# Annotated substitutions in an antibody Fv against a staphylococcal XRE family regulator

The target is an XRE family transcriptional regulator from *Staphylococcus*, possibly a single domain of it.

Target sequence: MTQKSARKIFSENLLSLLHQKGIDQKQLAMDLGISPASVTHWIKENKYPRIGKIEEIAEYFNVPMSRLTQDQSKTEINQQDTIAAHFDKDGLTEDEIEEVNKFIEWVKNRDK

Starting antibody Fv, heavy (H:) and light (L:) chains, each numbered sequentially as shown: VH: EVQLVESGGGLVQPGGSLRLSCAASEFTFGDNPMSWVRQAPGKGLEWVSVINDDGSTNYADSVKGRFTISRDSSKNTLYLQMNSLRAEDTAVYYCARSFLPRYFRYWGQGTLVTVSS VL: DIQMTQPPSPLFASVGDRVTITCRASQSINDLLAWYQQKPGKAPKLLIYKASSLASGVPSRFSGSGSETEFTLTISSLQPDDFATYYCQQGLNLPYTFGQGTKVEIK

This is the structural model for those sequences.
Amino acid sequence: MTQKSARKIFSENLLSLLHQKGIDQKQLAMDLGISPASVTHWIKENKYPRIGKIEEIAEYFNVPMSRLTQDQSKTEINQQDTIAAHFDKDGLTEDEIEEVNKFIEWVKNRDK
Amino acid sequence: EVQLVESGGGLVQPGGSLRLSCAASEFTFGDNPMSWVRQAPGKGLEWVSVINDDGSTNYADSVKGRFTISRDSSKNTLYLQMNSLRAEDTAVYYCARSFLPRYFRYWGQGTLVTVSS
Amino acid sequence: DIQMTQPPSPLFASVGDRVTITCRASQSINDLLAWYQQKPGKAPKLLIYKASSLASGVPSRFSGSGSETEFTLTISSLQPDDFATYYCQQGLNLPYTFGQGTKVEIK
């Protein structure tokens, strides 16, 4: 059982990517076209980004979404079957969990 | 992949009204900003309007006061109410989902609006 | 409004050519520029954003460069699928504006 919340996992991964890219939170907010407060809320674990925003952030950093949503200390996961396993849901609101579940179901049932 | 399908285009006389709809795939990765972009026949692209994730809206000057963008989140549908139509509004109208809010990542195939007497 | 200008169209090229399409902004837009590809009867497709970032699923033969007011889209080796019209778009300020397009046609 993971001991980290989804918000902590995202915060740690985002800070790691900022460090690797050599930019700060203000620059990230400018590049993403969002308020600096939004980035601060993610880093401080006050909010979790919407799935569409996570996709945009992943593309911005040129990484898979799992690089943001999954605890990086964990071992390999089978990517064909496991988009659901890449979303740790502990600490998310009911609405956030519903969005993640709808996304997972959409991926599983995607036509072509 | 996000799929967007526009509908509601057609022939209308100057001064008339039309409502365009854009059905988004069931899953749109949240409430990303959505835009309408139009293309007059044989011409380039013109941004028309955006509805942001917080519900705020913006319009090109050429359509302010005549067009209204709206969204029904329960139906995953974007709308453009077009009133007081003019010949220069003749175009293919695309709905598009914003990306890093300033770019257009996903586009529908467009719906043609023709304003002619 | 920020005016985006692309050079005269069409641009004639052969399969295998290196193709360069330019775009000029009427004022600095930093690196907030996108390139789109459009084929007849189809919607535009995002190729490049933030001047040089390749959108997901776009072939690596496409690249973008430039900043401030002058930008370039390069196709390193033109393929049959690349005959299309290319638009630049500034994303600095509303209204977002597009160049008039550069059509790449077979020589």

Every structure and every binding effect described here is computed by a model, not measured at the bench.

## CDR-H3 against the target's L32 and E56

The first candidate carries the substitution H:L100R, in CDR-H3. Annotation for H:L100R: predicted affinity-reducing. In the parent, here the starting design, H:L100 packs against target L32 and E56, and its backbone hydrogen-bonds to E56. The model finds no reliable placement for the arginine. A likely reason is that a long, charged side chain is a poor partner for the greasy L32. The parent keeps leucine.

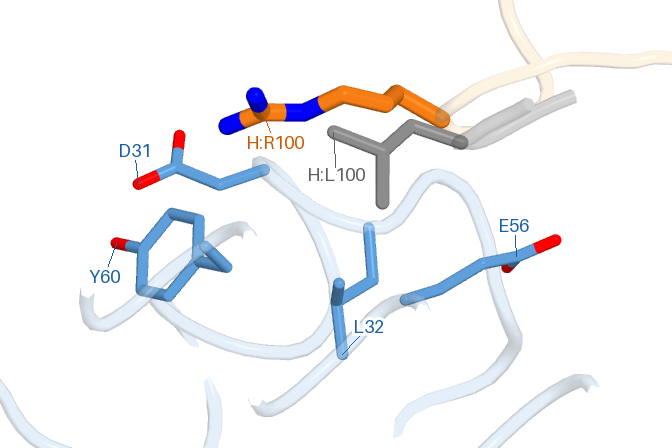
H:L100R beside target D31, L32, E56 and Y60, with the old side chain in gray, the new one in orange and the target's residues in blue. In every panel, a dashed line is a polar contact in that particular model; a bond that most other predictions lack is treated as absent in the text.

The next candidate tests H:F99R, one position earlier in the loop. In silico, the variant's affinity declines sharply relative to the parent. H:F99 lies against target E56 and E59. Arginine might be expected to welcome two acidic neighbors, yet the model cannot settle on a pose for it, so no contact shows why the loss is so large. The parent retains phenylalanine.

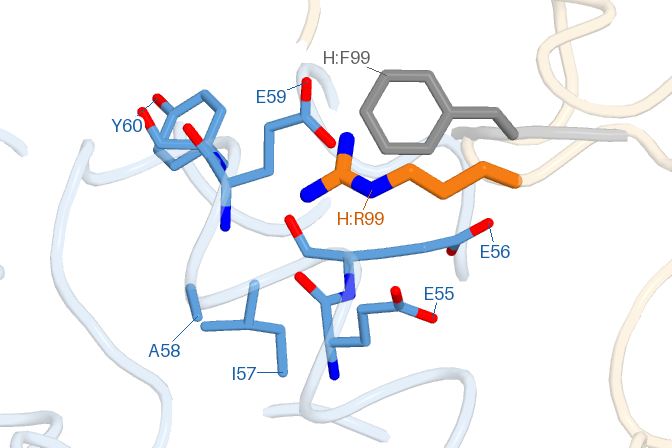
H:F99R near target residues E55 to Y60, with the variant laid onto the earlier design's pose.

H:R102I changes the far side of the same loop. Swapped into the parent, it is predicted to impair binding badly. H:R102 makes only slight contact with target M30 and G33, and the isoleucine has no dependable pose at all. Isoleucine gives up arginine's positive charge and its hydrogen-bonding ability, which may matter here, though such thin contacts cannot prove it. Arginine stays.

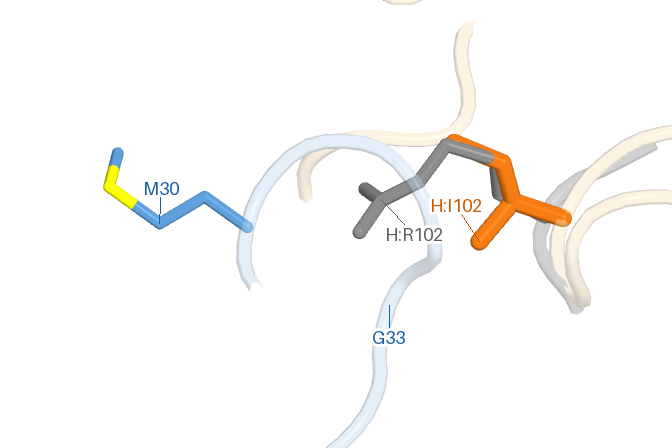
H:R102I near target M30 and G33, with the variant laid onto the earlier design's pose.

## CDR-H1 beside the target's G52 and E55

H:N32Y moves to CDR-H1. When it is introduced, the modelled complex with the target is tighter. H:N32 hydrogen-bonds to target E56; the tyrosine instead packs on G52 and hydrogen-bonds to E55. The gain plausibly comes from an aromatic ring that covers more surface while still offering a polar group to an acid. It comes despite a new proximity between two negative charges, L:D31 and the target's own D31. H:Y32 joins the parent.

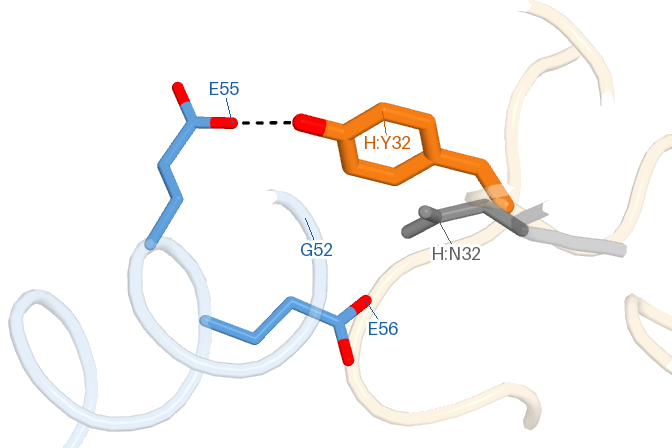
H:N32Y near target G52, E55 and E56.

The following candidate replaces that tyrosine through H:Y32R. The predicted outcome is a loss of binding to the target. Arginine forms a salt bridge with target E55, but the packing on G52 disappears. Other contacts appear too: H:F29 reaches K102, and H:L100 touches D31 and Y60. Charge pairing with E55 apparently does not make up for the lost ring. The parent keeps H:Y32.

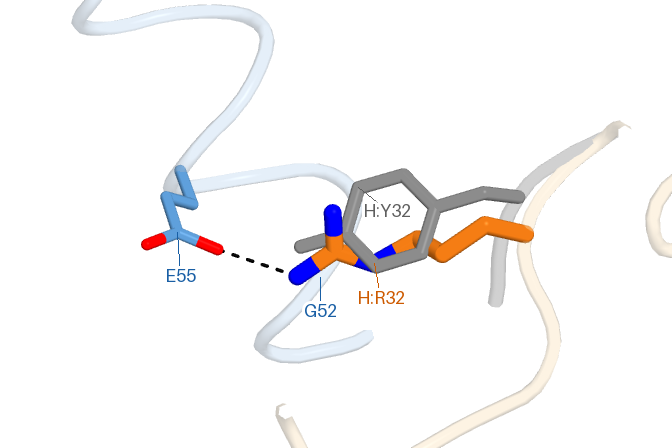
H:Y32R near target G52 and E55, with the old binder laid onto the new pose.

## The tip of CDR-H3 at the target's G33

H:P101N returns to CDR-H3. Annotation for H:P101N: strongly affinity-enhancing, by prediction. H:P101 only packs on target G33. Asparagine keeps that packing and adds a side-chain hydrogen bond to the backbone of G33. Proline's side chain has no group able to do this, so a compact polar residue is a reasonable explanation for the gain. H:N101 is carried forward.

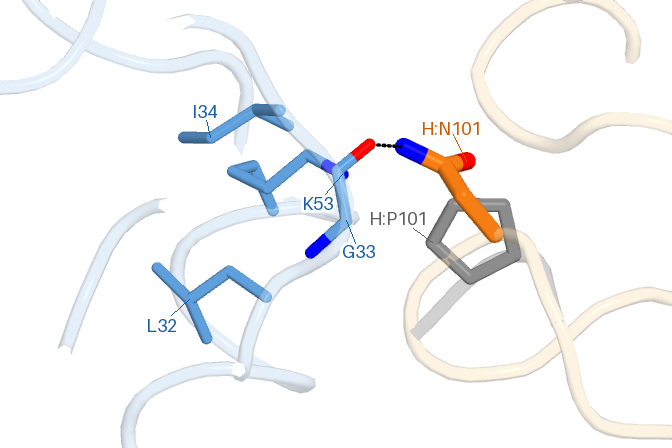
H:P101N near target L32, G33, I34 and K53.

H:L100Y revisits the neighboring position. In silico, the variant's affinity improves over the parent. Leucine packs on target L32, with its backbone hydrogen-bonded to E56. Tyrosine keeps both contacts, spreads its packing to E56 and Y60, and adds side-chain hydrogen bonds to the backbone of those two residues. Nearby, H:N101 gains a hydrogen bond to K53, while L:S56 loses its backbone hydrogen bond to E59. A larger aromatic side chain with a polar end seems to suit this mixed surface. H:Y100 enters the parent.

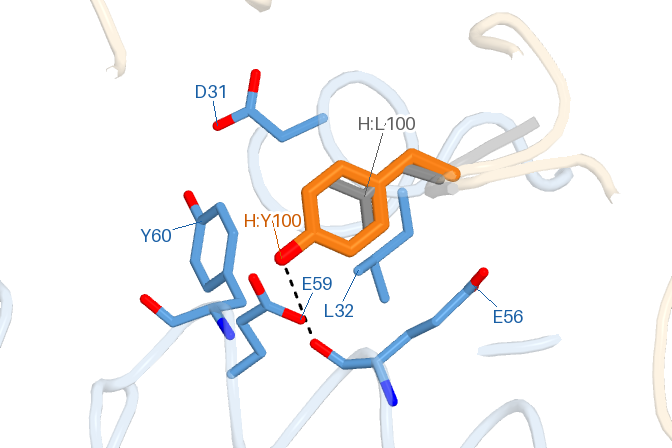
H:L100Y near target D31, L32, E56, E59 and Y60.

## Residues at the margin of the interface

H:F27L sits at the start of CDR-H1. Swapped into the parent, it is not predicted to alter binding. Neither phenylalanine nor leucine holds a steady contact with the target, which fits the flat result. Elsewhere, the backbone of H:G30 gains a hydrogen bond to target R50, while H:D53 loses its packing on R50 and H:R97 its salt bridge with E55. The parent keeps phenylalanine.

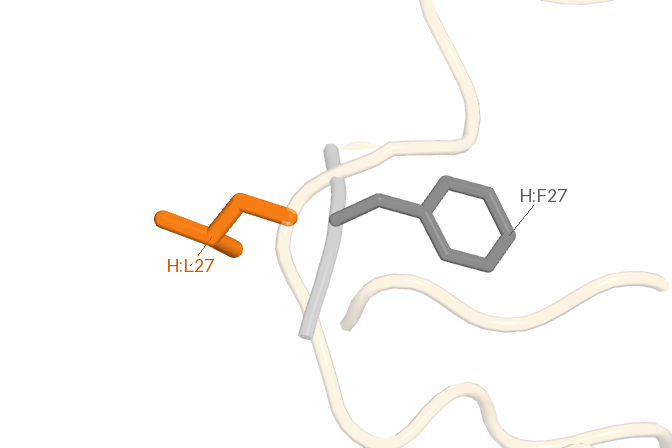
H:F27L, with no target residue close enough to be drawn.

H:S98L lies in CDR-H3, just before H:F99. When it is introduced, the complex is predicted to be tighter. Both serine and leucine only graze target E56, and two contacts elsewhere vanish: the H:R97 salt bridge with E55 and the H:N101 hydrogen bond to K53. Nothing in the contacts accounts for the improvement, so its cause stays open. H:L98 becomes part of the parent.

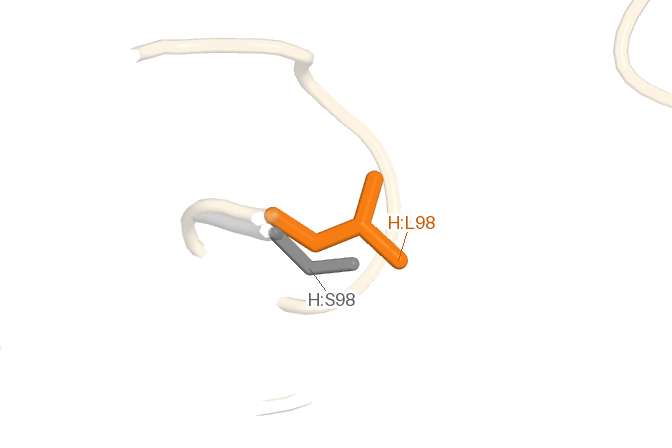
H:S98L, with no target residue close enough to be drawn.

## CDR-H3 tested again

H:Y100L restores the original leucine in this improved background. The outcome is a predicted loss of binding to the target. The packing on target L32 and the backbone hydrogen bond to E56 survive, but contact with Y60 and both side-chain hydrogen bonds go. The pose also shifts, and H:N101 now hydrogen-bonds to the backbone of L32. The result mirrors the earlier leucine-to-tyrosine change and supports the same inference. The parent keeps H:Y100.

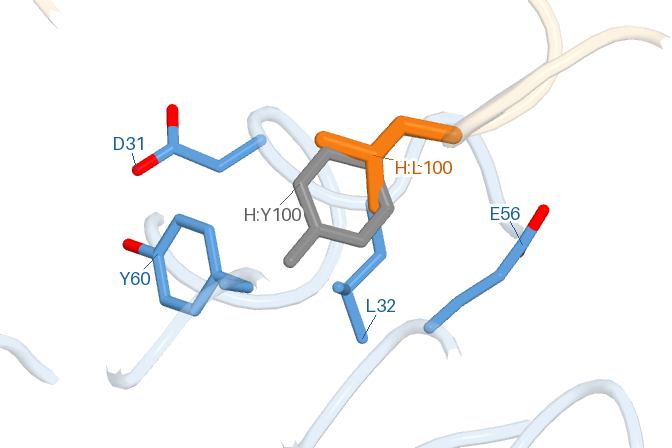
H:Y100L near target D31, L32, E56 and Y60, with the old binder laid onto the new pose.

H:N101Y puts a large ring where asparagine meets target G33. Annotation for H:N101Y: severely affinity-reducing, as modelled. The tyrosine packs on G33 and I34 and hydrogen-bonds to K53, but the hydrogen bond to the backbone of G33 is gone. So are the backbone bond from H:Y100 to E56 and the bond from H:R102 to the backbone of D31. Tyrosine's bulk probably disturbs its neighbors. Asparagine remains.

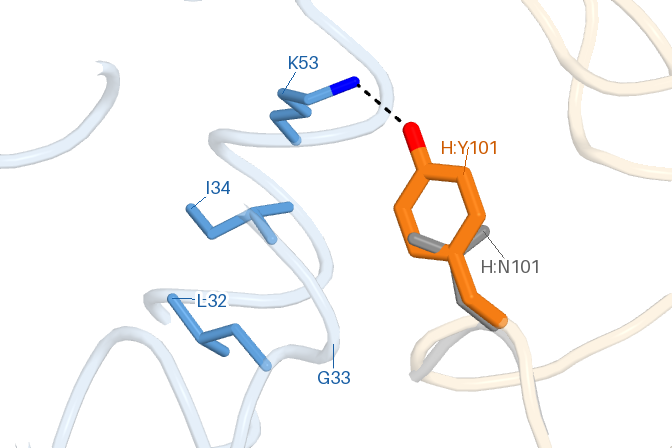
H:N101Y near target L32, G33, I34 and K53, with the old binder laid onto the new pose.

## CDR-H1 at the target's R50

H:G30K is a CDR-H1 substitution. In silico, the variant's affinity is on par with the parent's. The backbone of H:G30 hydrogen-bonds to target R50; in the variant that bond is absent, and the lysine lies near R50 and K102, two like charges. One might expect a penalty, but none is predicted, and the contacts do not say why. Glycine stays.

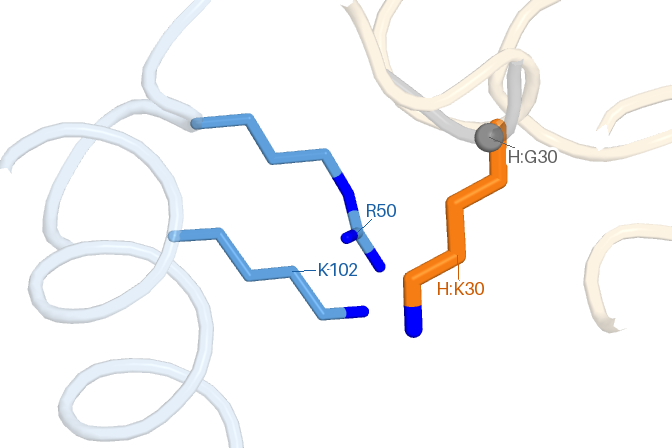
H:G30K near target R50 and K102, with the old binder laid onto the new pose.

## The aromatic pair H:F99 and H:Y100

H:F99L trades one hydrophobic side chain for another. Swapped into the parent, it is predicted to leave binding unchanged. Leucine still packs on target E56 but no longer on E59. The pose shifts: H:D31 loses its salt bridge with R50, while H:F29 picks up packing on K102 and F103. Preserved hydrophobic character may be why leucine is tolerated where arginine is not. The parent keeps phenylalanine.

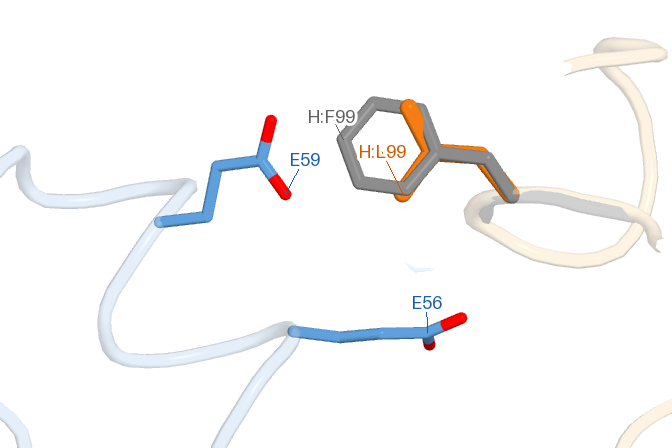
H:F99L near target E56 and E59, with the old binder laid onto the new pose.

H:Y100H keeps a ring but makes it smaller. When it is introduced, the modelled complex is much weaker. Histidine packs on target L32 and hydrogen-bonds to the backbone of D31, but every contact of H:Y100 with E56 and Y60 is lost. The pose shifts, and H:F99 lets go of E56 as well. The smaller ring probably cannot cover the same surface. Tyrosine stays.

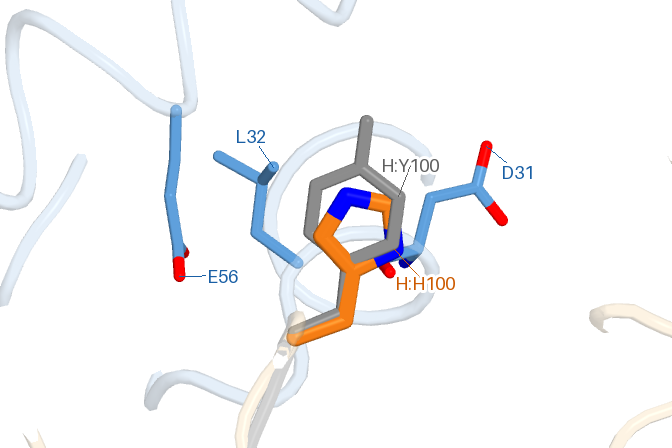
H:Y100H near target D31, L32 and E56, with the old binder laid onto the new pose.

H:Y100P tests proline at the same position. The outcome is a large predicted loss of binding to the target. No trustworthy pose emerges for the proline. Its small, rigid side chain has neither an aromatic ring nor a hydrogen-bonding group, so it could not replace what tyrosine does with L32, E56 and Y60. The parent is unchanged.

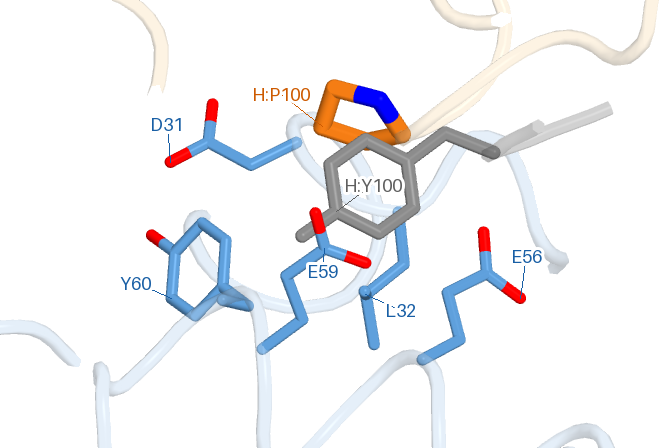
H:Y100P near target D31, L32, E56, E59 and Y60.

## CDR-H1 tested again

H:Y32H returns to the residue facing target G52. Annotation for H:Y32H: predicted affinity-neutral. Histidine still packs on G52, adds packing on E56, and hydrogen-bonds to E56 instead of E55. H:T28 and H:D31 gain contacts around I51 and G52, while H:R102 loses its bond to the backbone of D31. Another aromatic ring with a polar group appears to be an adequate substitute. The parent keeps tyrosine.

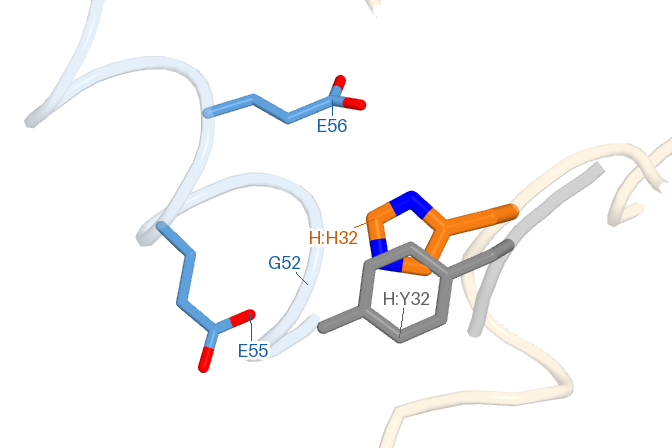
H:Y32H near target G52, E55 and E56, with the old binder laid onto the new pose.

H:G30A adds a single methyl group at the residue beside target R50. In silico, the variant's affinity matches the parent's. The alanine just grazes R50, and the backbone hydrogen bond of H:G30 is no longer seen. As with lysine here, losing that bond carries no predicted cost. Glycine stays.

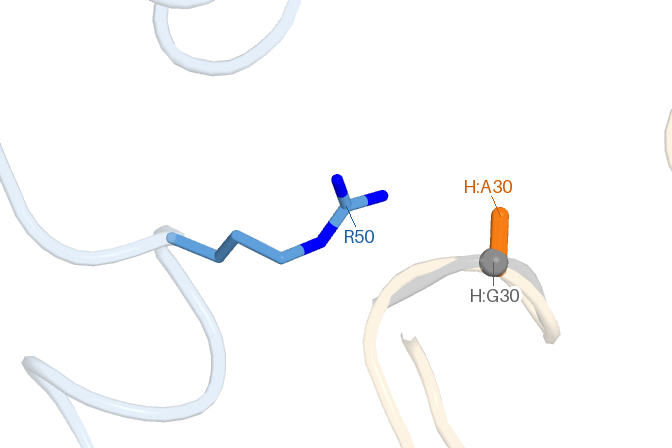
H:G30A near target R50, with the old binder laid onto the new pose.

## What this target wants from a binder

The best design overall combines H:N32Y, H:S98L, H:L100Y and H:P101N, and its predicted binding is far better than the starting antibody's.

Final antibody Fv: VH: EVQLVESGGGLVQPGGSLRLSCAASEFTFGDYPMSWVRQAPGKGLEWVSVINDDGSTNYADSVKGRFTISRDSSKNTLYLQMNSLRAEDTAVYYCARLFYNRYFRYWGQGTLVTVSS VL: DIQMTQPPSPLFASVGDRVTITCRASQSINDLLAWYQQKPGKAPKLLIYKASSLASGVPSRFSGSGSETEFTLTISSLQPDDFATYYCQQGLNLPYTFGQGTKVEIK

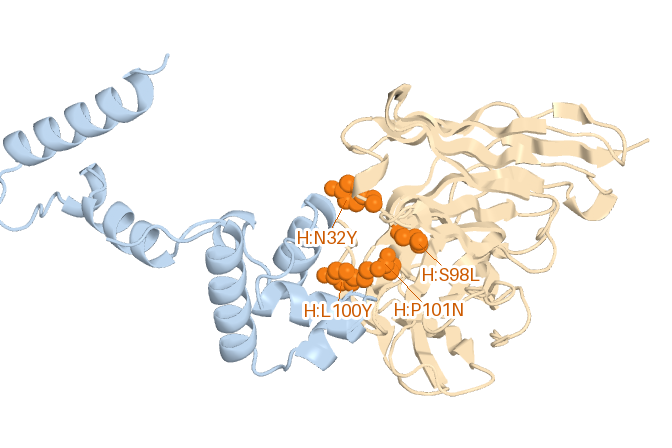
The whole final complex, with the target in pale blue, the binder in pale orange and the side chains that differ from the start as orange spheres.

The predictions favor a CDR-H3 that carries most of the interface. Position H:100 calls for tyrosine, which covers target L32, E56 and Y60 and hydrogen-bonds to backbone; leucine is weaker, and arginine, histidine and proline are best avoided. Position H:101 favors compact, polar asparagine against G33, over both proline and bulky tyrosine. H:99 should stay hydrophobic: phenylalanine and leucine score alike in the model, while arginine fares badly despite the acids nearby. H:102 favors arginine over isoleucine, and in the final model its side chain hydrogen-bonds to the backbone of M30 and D31. Leucine is preferred to serine at H:98, for reasons the contacts do not reveal.

In CDR-H1, H:32 favors an aromatic ring with a polar group, tyrosine or histidine, resting on G52 beside E55 and E56. Asparagine and arginine do less well, so matching an acid with a positive charge is not enough by itself. H:27 and H:30 tolerate the few changes tried.

The final model also shows salt bridges from H:D31 to R50, H:R105 to E59 and L:K50 to D31. None of these three binder residues has been substituted, so their importance is an expectation, not a tested result.